The surface covered by the binder was a largely helical face of a reverse transcriptase zinc-binding domain-containing protein from Brachypodium distachyon. Aromatic and aliphatic side chains filled its middle, with charged ones scattered around them.

The target sequence: MLHKNFILPSYLCIMCNRLTNETRDHLFFECPFARACWSYLCSQVAPQSTIHANISSLRKELKVPFHLEITAMVTWSIRKTRNDCIFEEITPSLFRCKKIFNDELNLVFHRAKRQSYHTFKQWIDAFR

The starting binder, a 63-residue minibinder: RRRPRLSRRQQNLYYTEEIYIDFVAELLEFREDDDDDDDDGDDDRDDRLERIIKKMLQSEIRL

Predicted starting complex, target first:
Amino acid sequence: MLHKNFILPSYLCIMCNRLTNETRDHLFFECPFARACWSYLCSQVAPQSTIHANISSLRKELKVPFHLEITAMVTWSIRKTRNDCIFEEITPSLFRCKKIFNDELNLVFHRAKRQSYHTFKQWIDAFR
Amino acid sequence: RRRPRLSRRQQNLYYTEEIYIDFVAELLEFREDDDDDDDDGDDDRDDRLERIIKKMLQSEIRL
Repeated sequence: MLHKNFILPSYLCIMCNRLTNETRDHLFFECPFARACWSYLCSQVAPQSTIHANISSLRKELKVPFHLEITAMVTWSIRKTRNDCIFEEITPSLFRCKKIFNDELNLVFHRAKRQSYHTFKQWIDAFR
Repeated sequence: RRRPRLSRRQQNLYYTEEIYIDFVAELLEFREDDDDDDDDGDDDRDDRLERIIKKMLQSEIRL
């Protein structure tokens, strides 16, 4: 594979020292770093065998209409933490991952319509 | 040389972009398959997920 899409889909994950391939599922859910990131947001979420099962589990645990948005923001935050490590030599940390997530959450909260505002506020207050 | 060949760094960056794109596609498919949750009166839901994804994908341009 020598074209733009020819990067092998499996690089070793740098976020953990388990010598595990950096698959989509590993980076976002199975990696110990990812699990730690999820646990500070949704302490009861356990990794599932498929992405669909993970999304379904998160829907049940988050119990808000914007659970997909939360999922997108958390996985983005994990990816940015990984990229910051590789490209900017910034050590991965739960603190930085949480900051990245909170920045996105605040942008979503700021733009929320009146109905969604109350649900967002309830979730944010319960989260922290 | 206006278009440099992909470095190992660029290849690594594009790989994680591809897996994130694959993942958010699963989110969009999940949303479409699970349409019974859209009746809760959250009117900004349709804009919110797409806006977040678009913003995140646009922030990936570092070339």

All the structures and binding outcomes here came from a model, and none was measured.

The binder's first helix ran from the target's Phe87, past Arg79, Trp76 and Phe28, to Ile55 and Leu68. Its second helix lay against the target's Glu69, Met73 and Val108. A script chose the replacements, always in the binder, and each variant was built on and compared with the best design so far, the incumbent.

The T16G variant was predicted to associate less readily than the starting design. In the first helix, Thr16 had hydrogen-bonded to the target's Arg79 through both backbone and side chain, and packed against Arg82. Glycine only grazed the target's Trp76 and Arg79, and the binder took a different pose. The lost side chain and glycine's poor helix propensity could both have contributed.

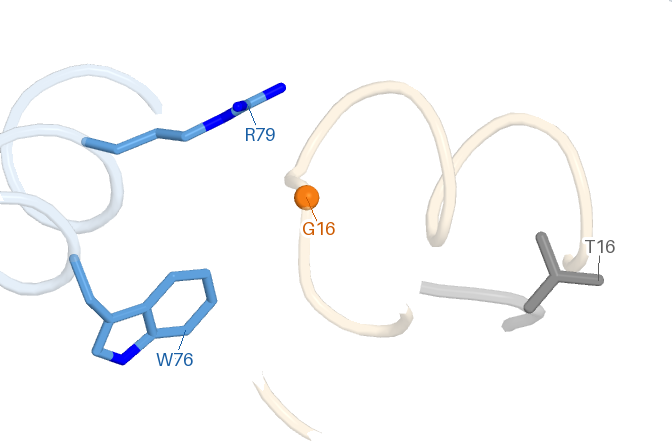
T16G near the target's Trp76 and Arg79, with the old binder laid onto the new pose, the old side chain gray, the new residue orange and target residues blue. These views use one predicted model apiece and draw its polar contacts as dashes; only those that persist from model to model count as bonds in the text.

For I19Q, modelled binding was far weaker than the incumbent's. Ile19, a turn further along, had packed against the target's Arg24, whose long aliphatic stem can serve as a hydrophobic surface. With glutamine the model could not place the binder reliably, suggesting that a polar amide was a poor substitute for a branched hydrocarbon here.

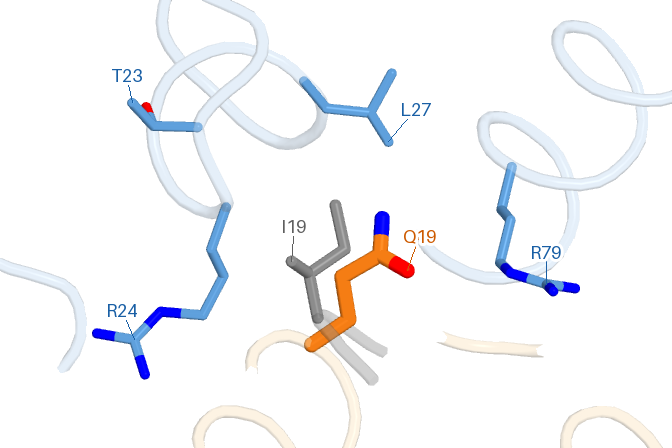
I19Q laid onto the earlier pose, near the target's Thr23, Arg24, Leu27 and Arg79.

Together, Y15F, E17D, R31W and M56S seemed to hurt predicted binding badly. Tyr15 had touched the target's Leu8 and Tyr11 and hydrogen-bonded to the Glu22 backbone, while the binder's Glu17 brushed Arg79 and its Arg31 lay on Leu68. Met56, in the second helix, had covered the target's Ala72, Met73, Trp76 and Glu104, a reach that serine lacks. No dependable complex emerged, and the blame could not be apportioned.

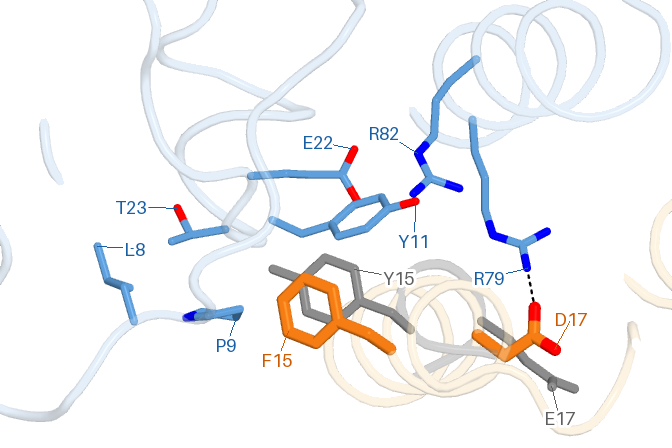
Y15F and E17D with the target's Leu8, Tyr11, Glu22 and Arg79.

The Y20Q variant was expected to associate far less readily than the incumbent. Tyr20 had packed among the target's Phe28, Thr75, Trp76 and Arg79 and hydrogen-bonded to the backbone of Ala72. Glutamine can make hydrogen bonds too, but it gave no credible pose, so the broad aromatic ring was probably much of what this pocket needed.

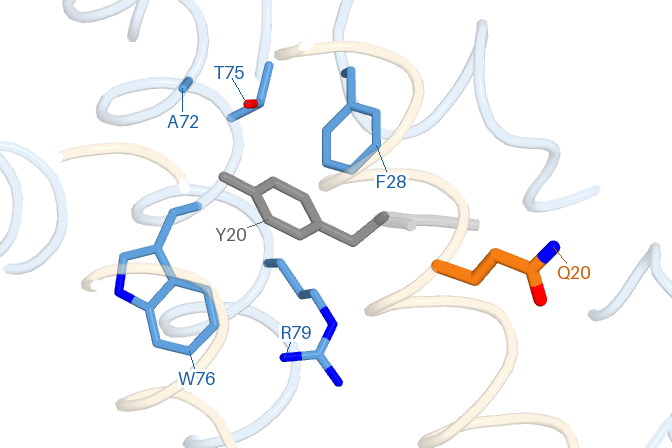
Y20Q laid onto the earlier pose, among the target's Phe28, Ala72, Thr75, Trp76 and Arg79.

With Y14D, F23W, R48A and E60R, computed binding was much weaker. Position 14 made no lasting contact either way. Trp23 kept the packing of Phe23 on the target's Arg24, Phe28, Phe29, Ile51, Thr71 and Thr75, adding Ile55 and a hydrogen bond to Thr75. However, the binder's Arg48 and Glu60 took with them their salt bridges to Glu69 and Arg79. The pose shifted, and although the binder's Arg31 picked up Glu69, its Phe30 and Ile52 lost some packing. Extra contacts at one position had not made a better interface.

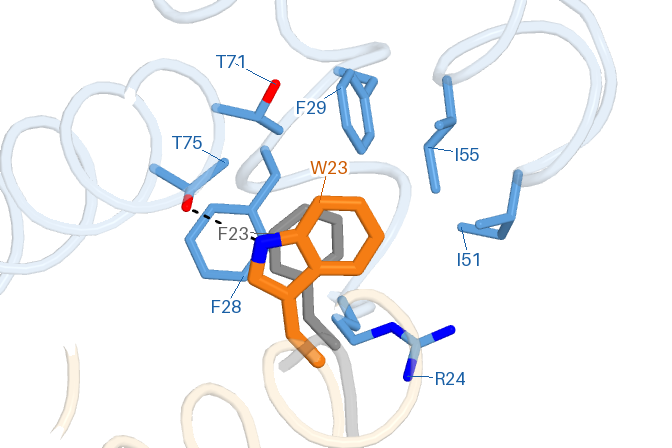
F23W among the target's Arg24, Phe28, Phe29, Ile51, Ile55, Thr71 and Thr75.

D43I appeared to damage predicted binding severely. Asp43, in the second helix, had made only glancing contact with the target's Lys113, yet isoleucine left the binder without a reliable placement. The contacts did not explain this; an effect on the binder's own helix was one possibility.

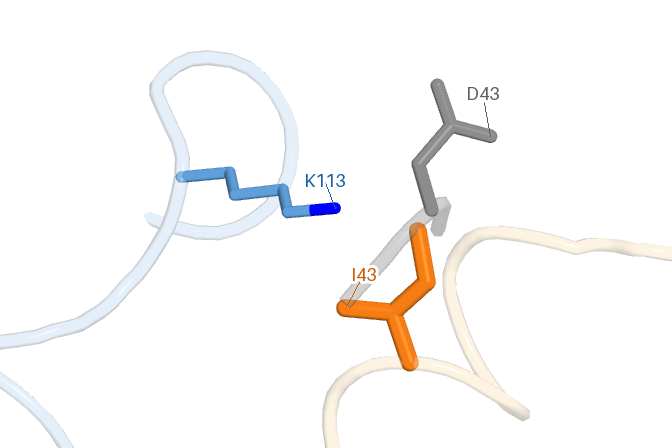
D43I laid onto the earlier pose, near the target's Lys113.

The variant carrying T16W, E26D, R45P and R51W was predicted to associate much less readily. It put a bulky ring where Thr16 had bonded to the target's Arg79, and shortened the binder's Glu26, which had formed a salt bridge with Arg24 and touched Ile51. The binder's Arg45 and Arg51 had no persistent target contacts, though proline could have disrupted their helix. With no trustworthy pose, these possibilities could not be separated.

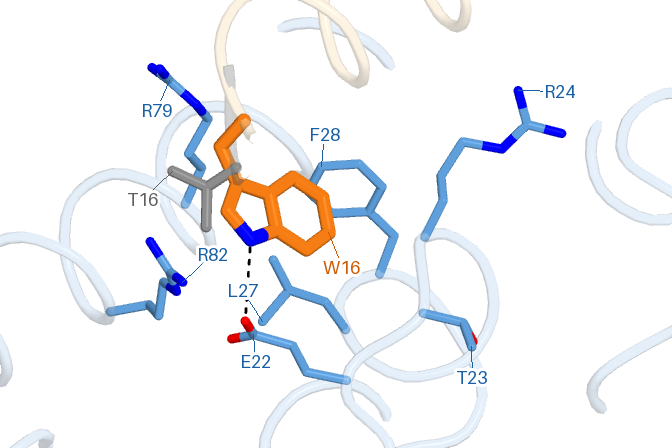
T16W with the target's Glu22, Arg24, Leu27, Arg79 and Arg82.

For D44E, modelled binding was on par with the incumbent's. Asp44 had rested on the target's Lys113, and the longer glutamate added hydrogen bonds to the Lys113 backbone and to Ser116. Polar contacts at the rim compete with water, which may be why they bought so little. The starting design stayed in place.

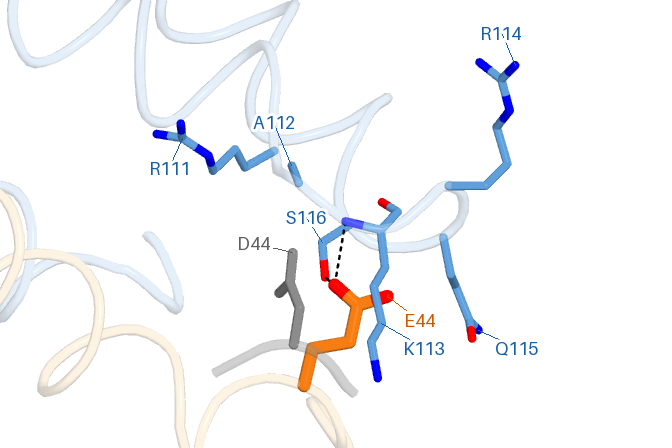
D44E beside the target's stretch from Arg111 to Ser116.

The combination of I19V, F23H, D37E and R51F seemed to cost a great deal of predicted binding, and left the pose uncertain. Valine trimmed the side chain that had leaned on the target's Arg24, while histidine brought a polar ring to the greasy pocket around Phe28, Phe29 and Ile51. These were likelier causes than the replacements at the binder's Asp37 and Arg51, which had no regular contact with the target.

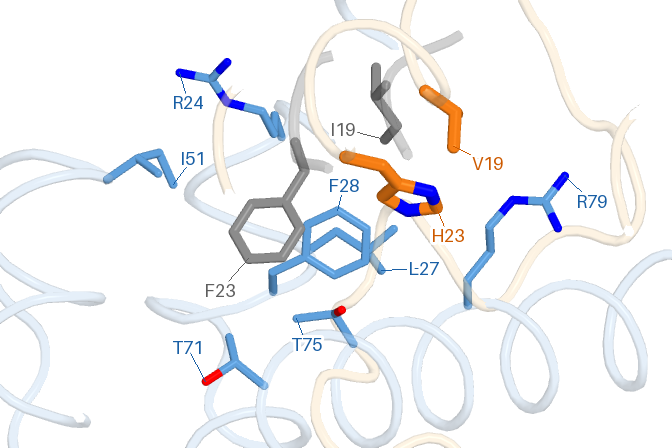
F23H and I19V laid onto the earlier pose, near the target's Arg24, Phe28, Ile51 and Thr75.

The K55R variant was predicted to associate more readily than the incumbent. Lys55, in the second helix, had hardly reached the target's Glu104 and Leu107. Arginine formed a salt bridge with the first and packed on the second. The charge was unchanged, so the gain plausibly came from the longer reach and broad guanidinium group. This variant became the incumbent, and Arg55 was carried forward.

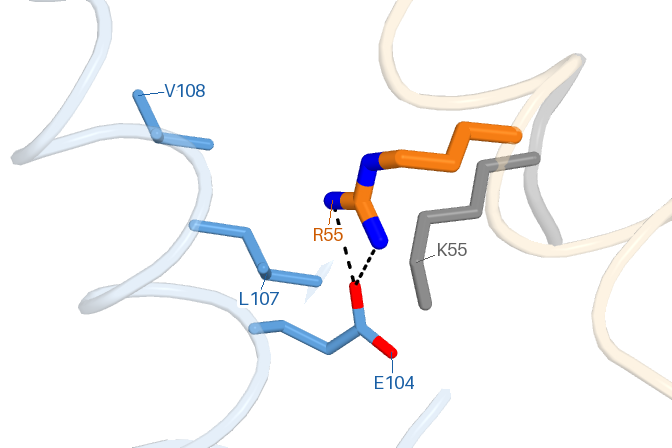
K55R with the target's Glu104, Leu107 and Val108.

With R9F, F30I, R31K and R48L, computed binding fell far below the new incumbent's. Phe9 lost the contact that Arg9 had made with the target's Phe87, and Ile30 kept His52, Ile55 and Leu68 but not Ser56. The binder's Lys31 still lay on Leu68, while its Leu48 traded the salt bridge with Glu69 for packing on Phe66 and Phe109. In the shifted pose the binder's Leu13 also left Phe87, and scattered new contacts evidently did not compensate.

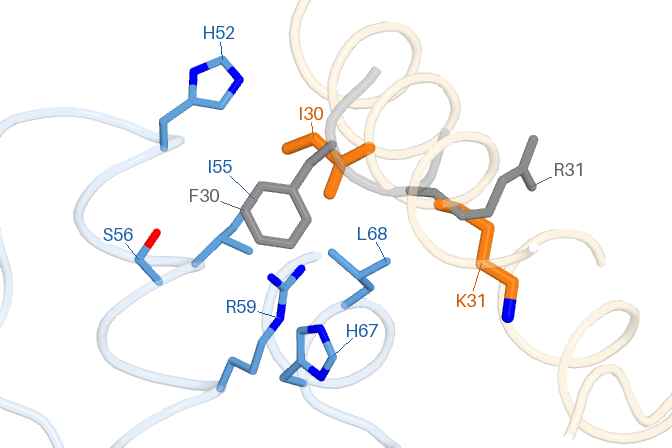
F30I and R31K with the target's His52, Ile55, Ser56 and Leu68.

L13S looked very harmful to predicted binding. Leu13 had packed on the target's Phe87, whereas serine held no contact. The binder moved, its Asn12 letting go of Arg82 and Phe87 and its Tyr15 losing the hydrogen bond to the Glu22 backbone. One modest hydrophobic contact had apparently been steadying this whole end of the helix.

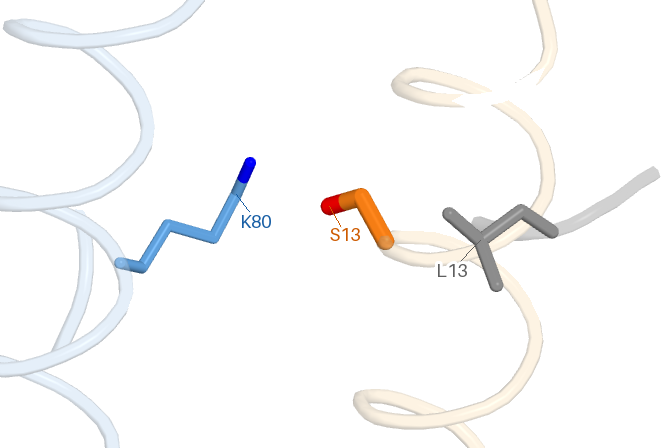
L13S with the target's Lys80, the old binder laid onto the new pose.

The variant with I19T, L27Y, F30L and S59G was expected to associate far less readily, and had no convincing pose. Ile19, then against the target's Arg24 and Leu27, became more polar. The binder's own Leu27 had fitted among the target's Ile55, Thr71 and Ala72, where tyrosine may have been too large. The binder also lost its Phe30 ring and the side chain of Ser59, which had just skimmed the target's Trp76. No single cause stood out.

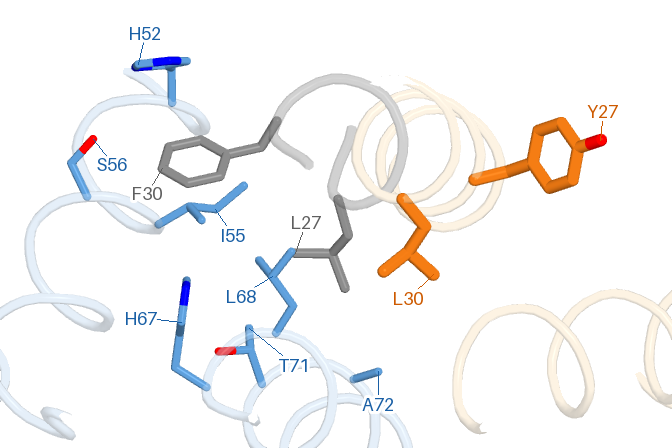
L27Y and F30L laid onto the earlier pose, near the target's His52, Ile55, Leu68, Thr71 and Ala72.

For Y15R, D22N, L27I and E60P, modelled binding was much weaker, with no settled placement. The binder's Asp22 and Glu60 had formed salt bridges with the target's Arg24 and Arg79, and Glu60 had also engaged Trp76 and Asn83. Removing both acids while putting arginine where Tyr15 had met the target's Leu8 and Glu22 probably suited this arginine-rich patch poorly. Isoleucine also reshaped the side chain facing the target's Ile55, Thr71 and Ala72.

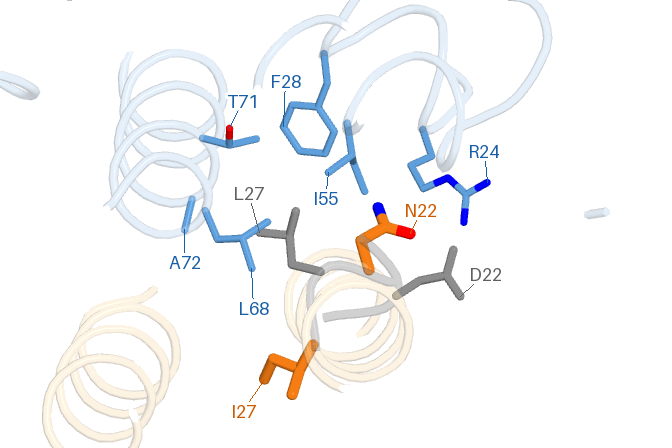
L27I and D22N laid onto the earlier pose, near the target's Arg24, Ile55, Thr71 and Ala72.

Together, R1N, N12H, D34E and D44E seemed to help predicted binding. His12 retained the hydrogen bond to the target's Arg82 and the contact with Phe87 that Asn12 had made, and added packing on Leu8, Arg82 and Ile86. Glu34 kept the salt bridge to the target's Arg59, packed against it and hydrogen-bonded to His67. Asn1 stayed clear of the target and Glu44 only brushed Gln115. Elsewhere the binder's Leu13, Thr16 and Glu18 gained contacts with Arg79, Asn83 and Phe6, respectively. His12 and Glu34 were the plausible contributors, but neither was tested alone. All four replacements passed into the new incumbent.

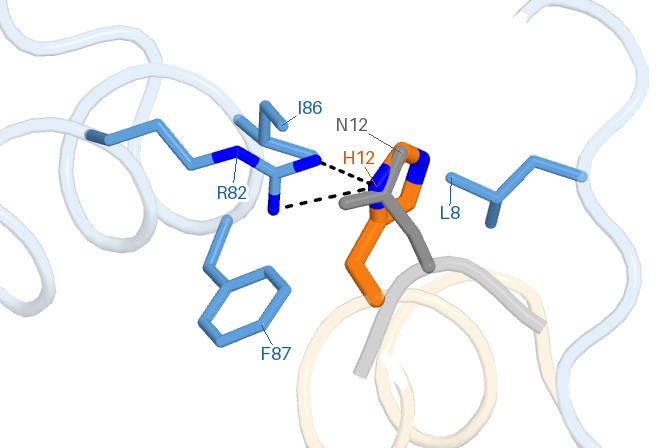
N12H among the target's Leu8, Arg82, Ile86 and Phe87.

The variant bearing T16S, I19Q, L28I and F30I was predicted to associate much less readily. Ser16 lost the hydrogen bonds to the target's Arg79 and Asn83, and Gln19 made none of isoleucine's contacts with Arg24 and Phe28. Ile30 touched the target's Ile51, His52 and Ile55 but gave up Ser56, Arg59, His67 and Leu68. The binder's position 28 remained out of contact. The pose shifted, loosening the binder's His12 and Leu13. I19Q had been costly by itself, so the others' share was unclear.

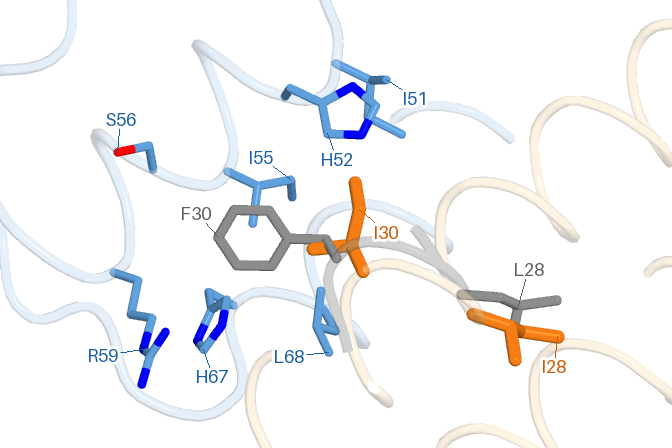
F30I and L28I with the target's Ile51, His52, Ile55, Arg59 and Leu68.

With Y14L, L27E, F30I and D33E, computed binding was far weaker and the binder could not be positioned with confidence. Its Tyr14 had by then come to rest on the target's Phe6, and its Asp33 only grazed His52. Glutamate at 27 brought a charge to the site lined by the target's Ile55, Thr71 and Ala72, where burial would be expensive, and the neighbouring Phe30 ring was removed too. Either could have been decisive.

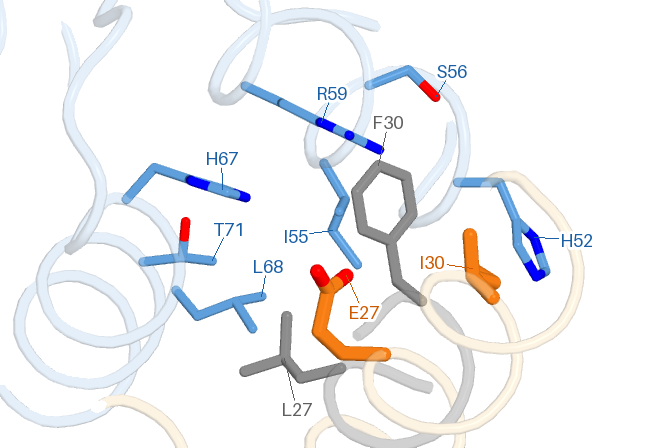
F30I and L27E with the target's His52, Ile55, Arg59, Leu68 and Thr71.

R8V, Q11W, T16W and E17Y appeared to weaken predicted binding greatly. Val8 and Trp11 turned marginal contacts into packing on the target's Pro9 and Phe6, while Tyr17, like the glutamate before it, scarcely met Arg79. Trp16 lay on the target's Glu22, Leu27 and Arg82 but lost threonine's side-chain hydrogen bonds to Arg79 and Asn83. The binder shifted, shedding contacts at His12, Leu13 and Glu18 and bringing its Arg51 near the target's like-charged Arg111. The added bulk may have displaced the helix.

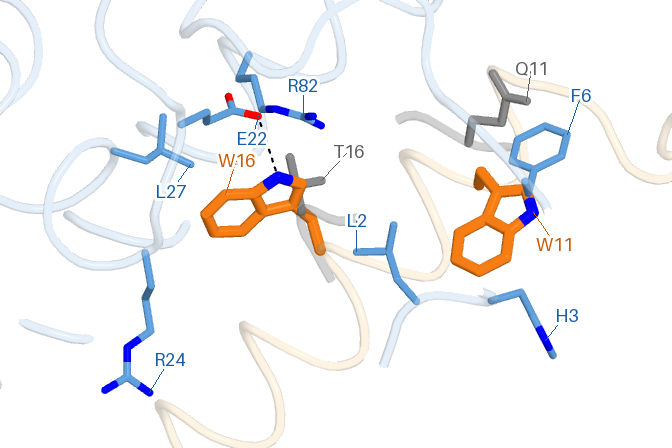
T16W and Q11W with the target's Phe6, Glu22, Leu27 and Arg82.

The F23L variant was predicted to associate about as readily as the incumbent. Leucine kept the contacts with the target's Arg24, Phe28, Phe29, Ile51 and Thr75, losing only Thr71. The binder's Leu27 gained Leu68, and its Arg55 was no longer close to the target's Arg111. The pocket apparently needed hydrophobic filling more than an aromatic ring, but with no clear gain Phe23 was retained.

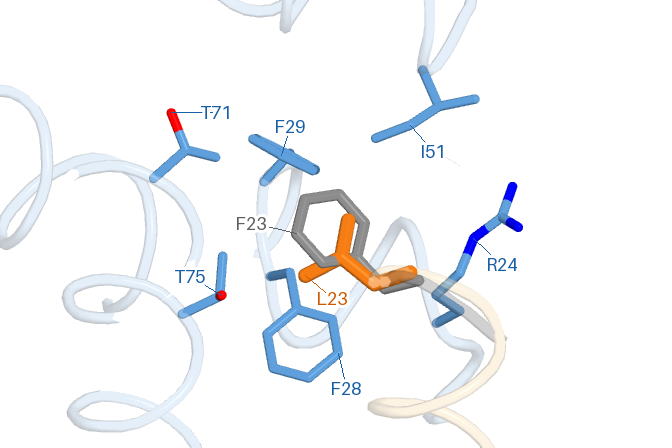
F23L among the target's Arg24, Phe28, Phe29, Ile51, Thr71 and Thr75.

The best design overall thus carried R1N, N12H, D34E, D44E and K55R. It was predicted to bind better than the starting design, with a confidently modelled interface.

Its sequence: NRRPRLSRRQQHLYYTEEIYIDFVAELLEFREDEDDDDDDGDDERDDRLERIIKRMLQSEIRL

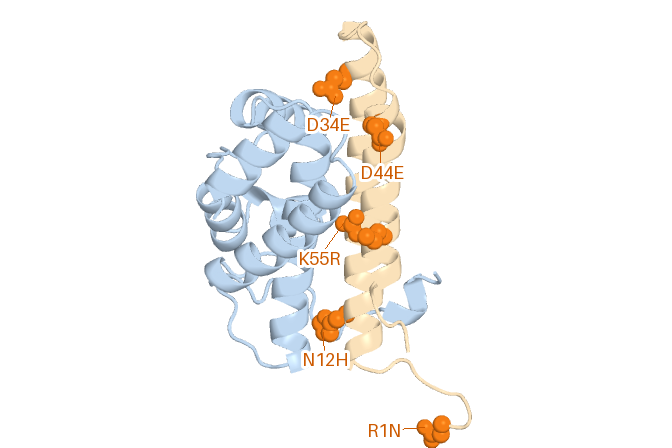
The whole final complex, with the target pale blue, the binder pale orange and the side chains that differ from the start as orange spheres.

What the predictions favored against this target was a hydrophobic stripe along the binder's first helix, flanked by well-placed polar groups. Single replacements supported leucine at 13 against the target's Phe87, threonine at 16 by Arg79, isoleucine at 19 on Arg24, and tyrosine at 20 between Phe28 and Trp76. Position 23 took phenylalanine or leucine about equally well. The binder's Leu27, Phe30 and Met56 extended the packing, though they were changed only in combinations.

Around that stripe, the predictions favored arginine at 55 to reach the target's Glu104 and Leu107 and, less certainly, histidine at 12 by Arg82 and glutamate at 34 by Arg59. The best design also kept Glu26, Glu60 and Arg48, paired with the target's Arg24, Arg79 and Glu69, respectively. The changes to avoid were small or polar residues at 13, 19 and 20, glycine at 16, isoleucine at 43 and, on weaker evidence, tryptophan at 16 or loss of the ring at 30. New contacts did not make up for disturbing the ones that seemed to hold the binder in position.